Substitutions in a nanobody against holo-[acyl-carrier-protein] synthase

The target was holo-[acyl-carrier-protein] synthase from an Aerophobetes bacterium: MMVKGVGIDIVEIDRVRNALQKWGDIFENKILTGEEISSKEKSSKGRVTFLAGRFAAKEAIFKSLGISIPYWQKLSILAGERGEPVVKFRKEILKESKVKNVKRILVSISHSKKYAVAQALVLG

The starting nanobody, numbered sequentially along its chain, was: QVQLQESGGGLVQPGGSLRLSCAASGSVSSIYSMGWYRQPPGKQREWVATIVRSGITFYADSVKGRFAISRDNAKNTVYLQMNDLKPEDTAVYYCNANTDYGLSWGQGTQVTVSS

Computed backbone of the complex, before any changes:
């Protein structure tokens, strides 16, 4: 398999916190799929950092595929056996992709007190 | 901590209906979502439906239009109404809750769809 796309995104955790304070579940439900919501335990304080990481990760994936419209609900980022992020995507997202023959998408997520950052690699 | 108890499973003919219940007890105010998963025989557990605190619901594609998740806050109970059941819906159904203390799971209830 070869790398066919790369994306990176950085997001301010405070902006995600403010959006959650203002819009609550409406904001979270826009970004996360129901599967993501049901599968990942988070305290209310850990919730902000988790959501910021997932937001950054999905943005990085959209960039790595050359997708300009954010299809938040067509991507789920779940926890693997060691807690690593595992990308599950609906095939419909590939119709919008500028990258062809996508076989796998890898993501790495990191954060500090102020920022969440994610990198995506598209393999094919 | 939150404890979950599923009920309502059983044997039903294709095309039939069942309603599953998941009663939550303990620190129920810490719950911000509840969901249903299922594990078909010999397969991995798969997500079915989620309901969040605000009442918004989500469904897996395989059950959309046939299953409905709902909640009774007075009873701290979440339901899964399953209509137009098919043999491929045969599975052990598990309830979960996402809480401030972590993810809680019920023990499961068997649903068998067979003629």
């Amino acid at each position: 398999m070869m790398v066919k796309g790369v994306g990176i995104d950085i997001v301010e955790i405070d902006r995600v916190r403010n959006a959650l304070q203002k819009w609550g579940d409406i904001f979270e439900n826009k970004i996360l799929t129901g599967e993501e919501i049901s599968s990942k335990e988070k305290s209310s304080k850990g919730r902000v950092t988790f959501l910021a990481g997932r937001f950054a990760a999905k943005e990085a994936i959209f960039k790595s595929l050359g997708i300009s419209i954010p299809y938040w609900q067509k991507l789920s980022i779940l926890a693997g056996e060691r807690g690593e992020p595992v990308v599950k995507f609906r095939k419909e997202i590939l119709k919008e992709s500028k990258v062809k023959n996508v076989k796998r998408i890898l993501v790495s997520i990191s954060h500090s007190k102020k920022y969440a950052v994610a990198q995506a690699l598209v393999l094919g | 901590q939150v404890q979950l108890q599923e009920s309502g499973g059983g044997l039903v003919q294709p095309g039939g209906s069942l309603r599953l219940s998941c009663a939550a007890s303990g620190s129920v105010s810490s719950i911000y979502s509840m969901g249903w998963y299922r594990q078909p025989p010999g397969k991995q557990r798969e997500w079915v439906a989620t309901i969040v605190r605000s009442g918004i619901t989500f469904y897996a594609d395989s059950v959309k239009g046939r299953f409905a998740i709902s909640r009774d806050n007075a009873k701290n109970t979440v339901y899964l109404q399953m209509n137009d059941l098919k043999p491929e819906d045969t599975a052990v159904y598990y309830c979960n809750a996402n809480t401030d203390y972590g993810l809680s799971w019920g023990q499961g209830t068997q649903v068998t769809v067979s003629s």

Every structure and every effect of a sequence change described here was computed, not measured.

We began with Y32E, in the nanobody's CDR1, and predicted binding was severely impaired. The tyrosine had only grazed the target's K40, E41 and K42, and with glutamate the model could not place the binder reliably. Such light contacts did not explain so large a loss, and we kept the starting sequence.

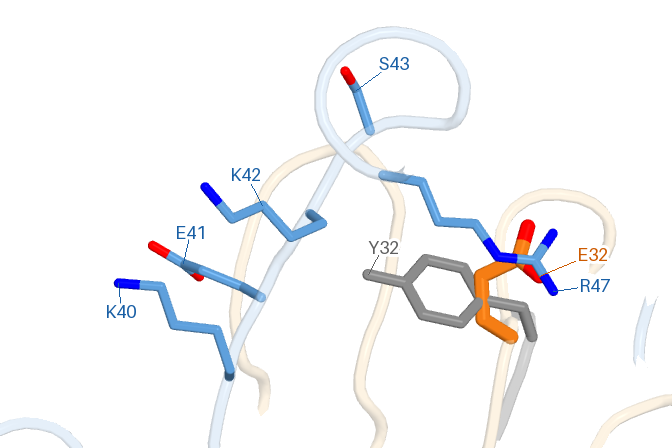
Y32E laid onto the earlier pose near target K40, E41 and K42, with the old side chain gray, the new one orange and target residues blue. These views use one predicted model apiece and draw its polar contacts as dashes; the description keeps to bonds found in a majority of the models.

Next came F58H, in CDR2, and the computed outcome was positive for binding. Phenylalanine had rested against the target's N29, G34 and I37. Histidine gave up I37 but kept the others and hydrogen-bonded to N29, so a ring with polar nitrogens seemed to suit this partly polar helix surface. The binder's S54 also gained a hydrogen bond to target D25, and its I56 settled against target D25 and N29. This became the parent sequence.

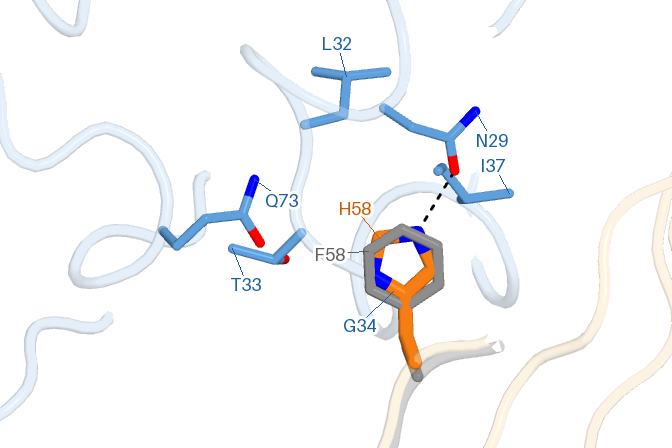
F58H beside target N29, G34 and I37.

When S54Y was modeled in the same loop, the complex was strongly destabilized. Tyrosine still lay against target D25 but lost the serine's hydrogen bond to it, probably because its hydroxyl sat too far out. The binder's N98 also lost its bond to the backbone of target S38. We kept the serine.

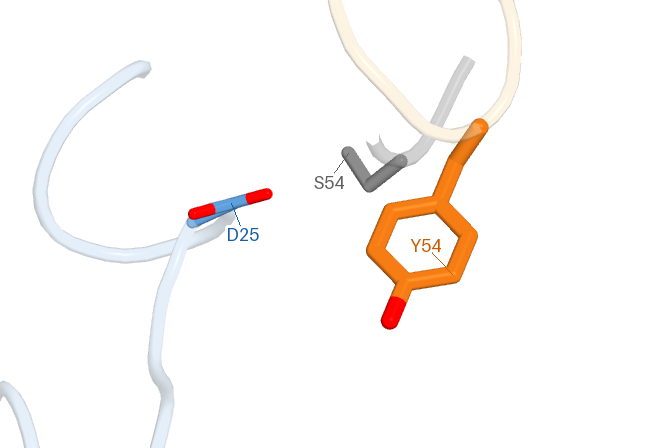
S54Y beside target D25.

The Y32W form was predicted to grip the target about as tightly as the parent sequence. Tryptophan turned a glancing touch on target K40 into real packing, and the binder's K64 no longer sat near the like-charged target R90, yet there was no net gain. The position apparently tolerated another aromatic ring, but tyrosine stayed.

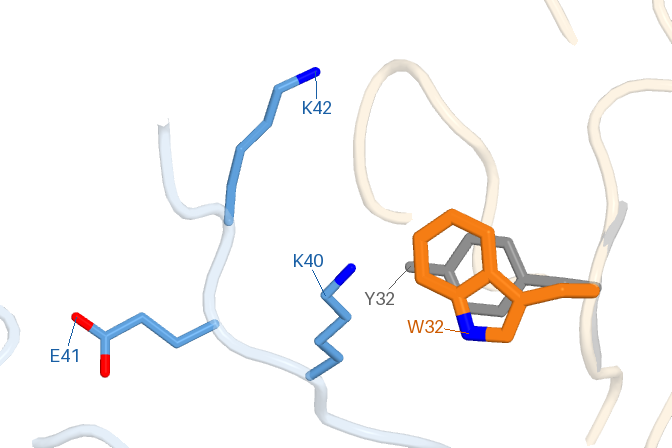
Y32W beside target K40, E41 and K42.

Under I56M and H58A together, both in CDR2, predicted binding was badly impaired. No dependable pose emerged to replace the one in which I56 leaned on target D25 and N29, and H58 on target N29 and G34. Alanine offered neither a ring nor a side-chain hydrogen bond, but the flexible methionine may have contributed too. We dropped both.

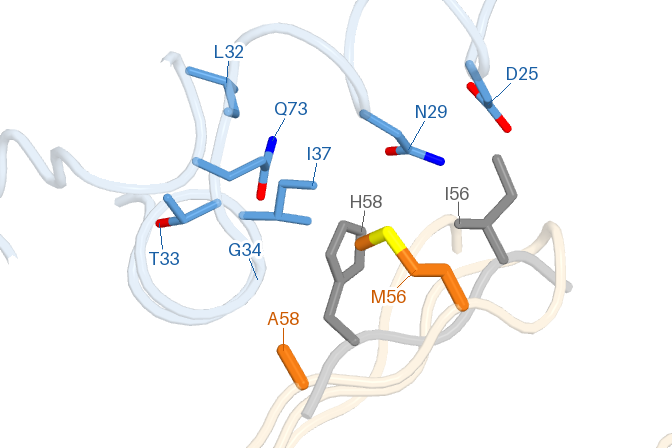
I56M and H58A near target D25, N29 and G34.

For S33A in CDR1 with I56W in CDR2, the computed outcome was strongly negative. Serine had brushed target I37 and S38, and alanine brushed only I37. Tryptophan kept target N29 but traded D25 for I26, while the binder's N98 lost its bond to the target S38 backbone. The bulky ring may have shifted the fit, though this round could not separate the substitutions. Neither was kept.

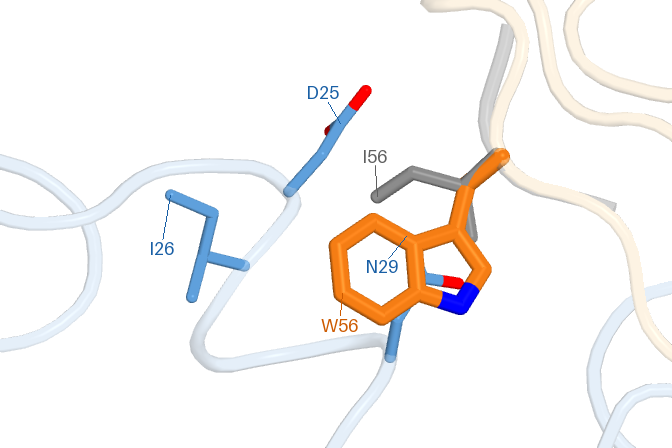
I56W beside target D25, I26 and N29.

When we modeled N98D, in CDR3, the complex was greatly destabilized. Asparagine had hydrogen-bonded to the backbone of target I37, S38 and K40, where a helix gives way to a loop, and aspartate yielded no reliable pose. An amide can donate hydrogen bonds to backbone carbonyls and a carboxylate cannot, which was a likely reason. The parent sequence stood.

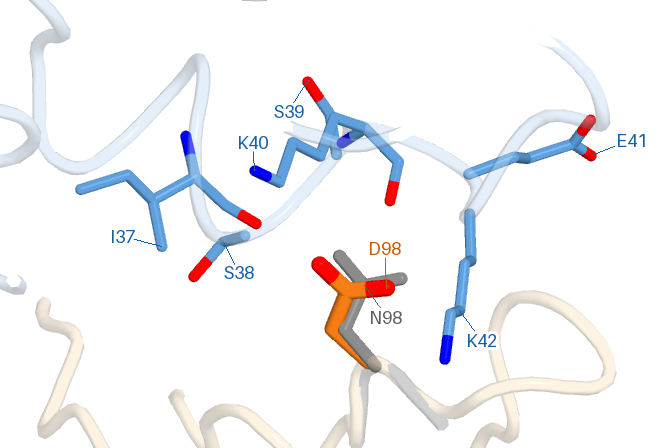
N98D laid onto the earlier pose near target I37, S38 and K40.

The form carrying M34S in CDR1 and D100Q in CDR3 was predicted to hold the target more tightly. Before and after, binder position 34 only skimmed target S38, and position 100 only skimmed target K42. The binder's N98 even lost its bond to the target S38 backbone. The contacts did not account for the gain, and neither substitution could be credited alone. Both entered the parent sequence.

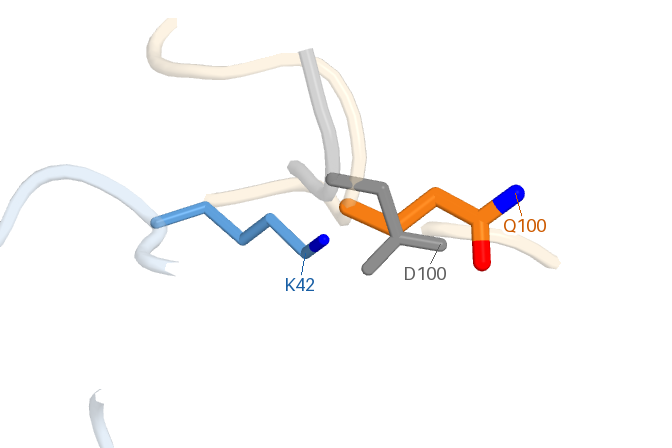
D100Q beside target K42.

Under N98S, predicted binding was improved. Asparagine had been bonding to the backbone of target I37 and K40. Serine kept only the K40 bond, but the binder's L103 now also packed against K40. The smaller side chain may have let CDR3 settle more closely on the target's loop. We carried it forward.

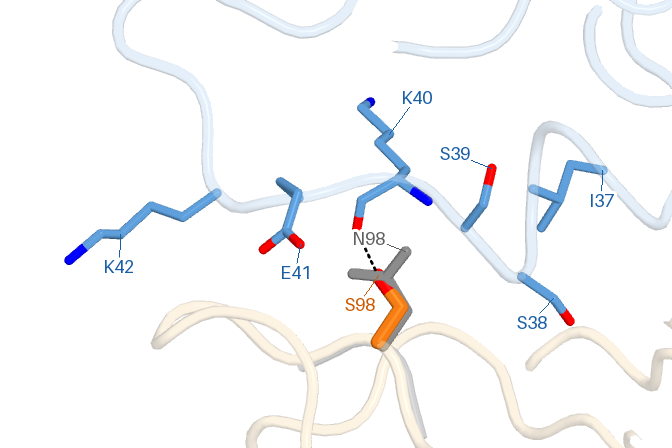
N98S beside target I37, S38 and K40.

S98N with Y101K, both in CDR3, was computed to be negative for binding. Asparagine regained the bond to the target I37 backbone, while the binder's L103 came away from target K40. Lysine, like the tyrosine before it, scarcely reached target K42. The return to asparagine could have explained the loss, although a positive charge near K42 may have added to it. We kept neither.

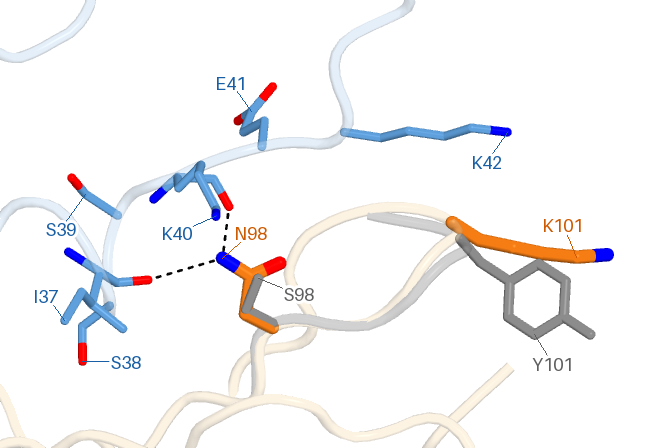
S98N and Y101K near target I37, K40 and K42.

When T50S was modeled, in CDR2, the complex was destabilized. Serine preserved the hydrogen bonds to the target's G34 backbone and to S38, and still lay against G34, but it lost the packing on target I37. That pointed to threonine's methyl group as a useful hydrophobic contact, and threonine stayed.

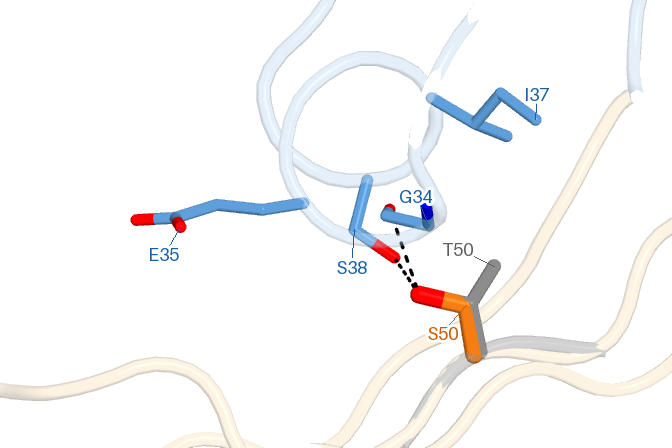
T50S beside target G34, I37 and S38.

The form with I56N in CDR2 and N96W in CDR3 was predicted to grip far less tightly. Isoleucine had covered target D25 and N29, and asparagine had bonded to the target S38 backbone. With both replaced, the model found no convincing arrangement. Lost packing at 56 or crowding at 96 could have been responsible, and we discarded the pair.

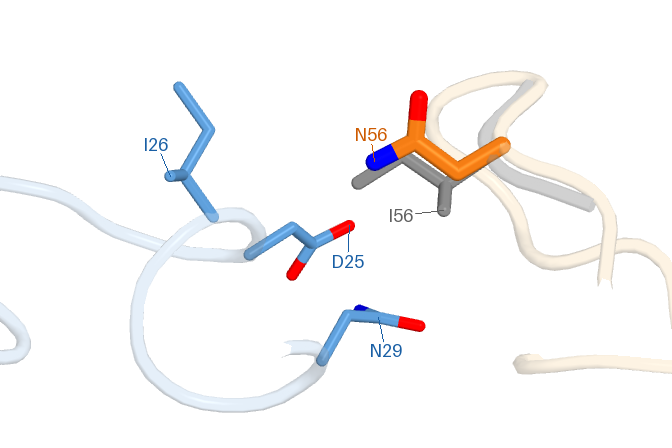
I56N laid onto the earlier pose near target D25, I26 and N29.

Under S98T with Y101F, predicted binding was essentially preserved. Threonine exchanged the bond to the target K40 backbone for packing on target S38, and phenylalanine remained at the fringe of target K42. This suggested that small size mattered more at 98 than that particular hydrogen bond. The parent sequence was unchanged.

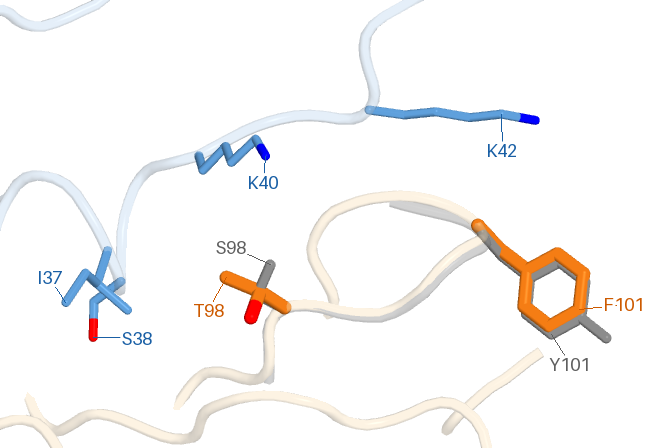
S98T and Y101F near target S38, K40 and K42.

For N96D alone, the computed outcome was sharply negative. The asparagine had bonded to the backbone of target S38, and with aspartate no trustworthy pose was found. As at 98, a negative charge had replaced a hydrogen-bond donor, probably facing a backbone carbonyl. We retained asparagine.

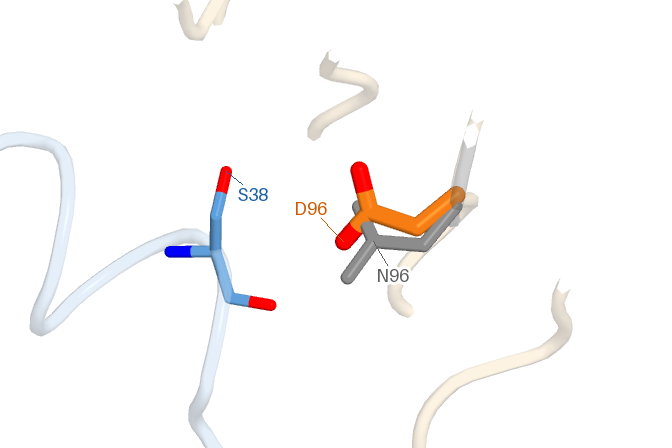
N96D laid onto the earlier pose near target S38.

When S98M was modeled, the complex was heavily destabilized. Methionine lay against target K40 without the serine's backbone hydrogen bond, and the binder's L103 lost contact with target E41. Since threonine had given up the same bond at no apparent cost, methionine's length was the likelier problem. Serine remained.

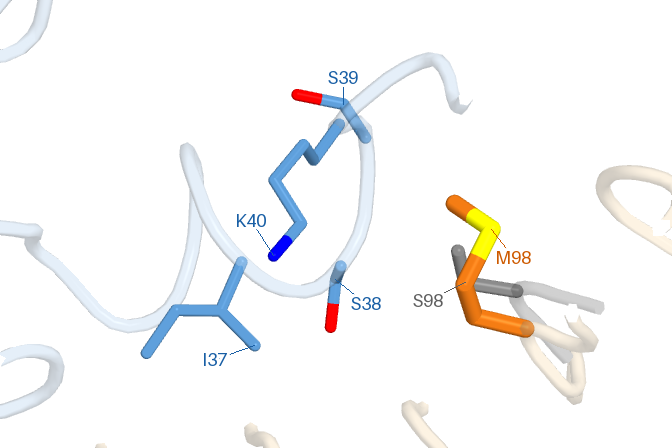
S98M beside target S38, S39 and K40.

The H58T form was predicted to hold the target much more weakly. Threonine lost the hydrogen bond and packing with target N29 and only just reached target G34. The binder's T50 shifted its packing from target I37 to S38, and its I56 left target D25. Polarity alone seemed insufficient without the reach and flat face of a ring, so we kept histidine.

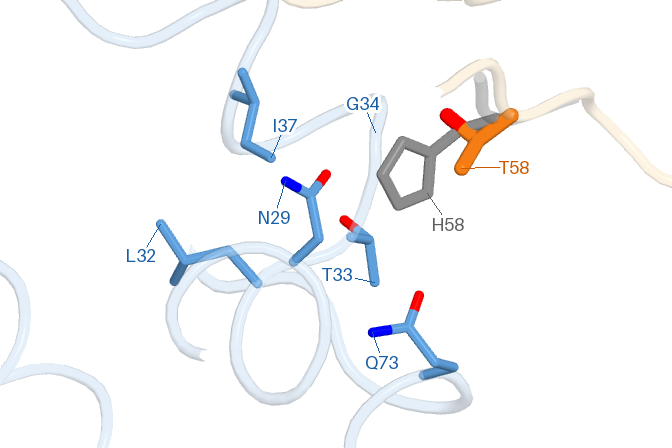
H58T beside target N29, G34 and I37.

Under T50I with Y101S, predicted binding was greatly impaired. Isoleucine pressed against target G34, I37 and S38 but lost threonine's hydrogen bonds, and serine at 101 made no lasting contact. The binder's W47 gained packing and a hydrogen bond with target S38, but its V52 left target I37 and its S98 lost the bond to target K40. The missing hydroxyl at 50 was a plausible cause, though it was not tested alone. Neither substitution was kept.

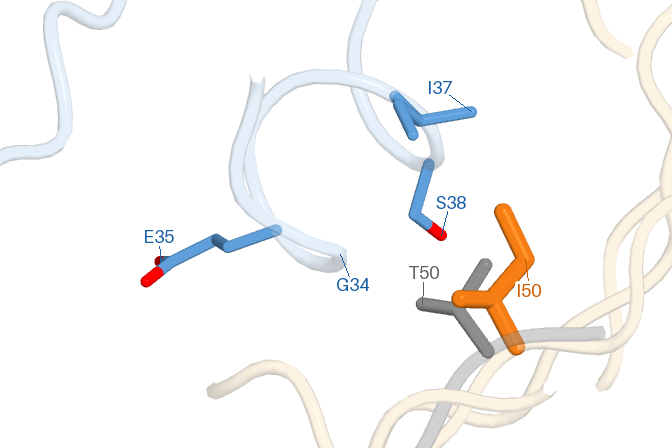
T50I beside target G34, I37 and S38.

The best design overall carried M34S, F58H, N98S and D100Q, and was predicted to bind far better than the start, with a confidently modeled interface. Its sequence was: QVQLQESGGGLVQPGGSLRLSCAASGSVSSIYSSGWYRQPPGKQREWVATIVRSGITHYADSVKGRFAISRDNAKNTVYLQMNDLKPEDTAVYYCNASTQYGLSWGQGTQVTVSS

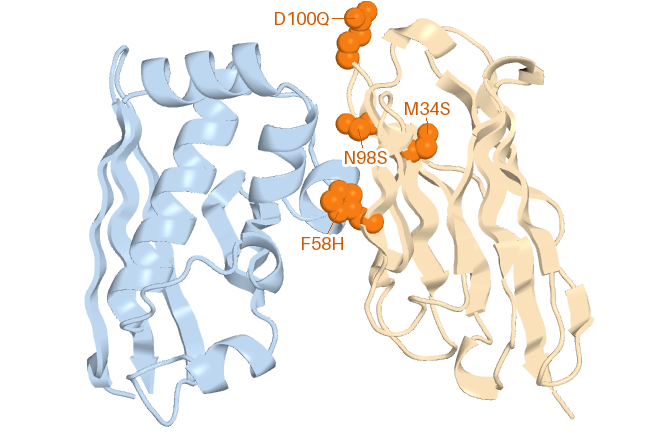
The whole final complex, with the target pale blue, the binder pale orange and the side chains that differ from the start as orange spheres.

So what did this target want? Along its helical surface from D25 to S38, the predictions favored a close-fitting CDR2. That meant threonine at 50, with a hydroxyl for target G34 and S38 and a methyl for I37, and a ring at 58, best a histidine that could bond to target N29. A small serine at 54 bonded to target D25, while I56 and V52 supplied packing, although 56 was never varied alone and 52 never varied at all. The framework, also unchanged, contributed Y37 against target S38, W47 against target G34 and E35, and a salt bridge from D61 to target R90.

Where the target's helix ran into a loop, from S38 to E41, the predictions favored neutral hydrogen-bond donors in CDR3: asparagine at 96 and a small residue such as serine at 98, with L103 packing alongside. They also favored S34 and Q100 as a pair, for reasons the contacts left open. They argued against acidic side chains at 32, 96 and 98, against tyrosine at 54 or methionine at 98, and against trimming away the methyl at 50 or the ring at 58.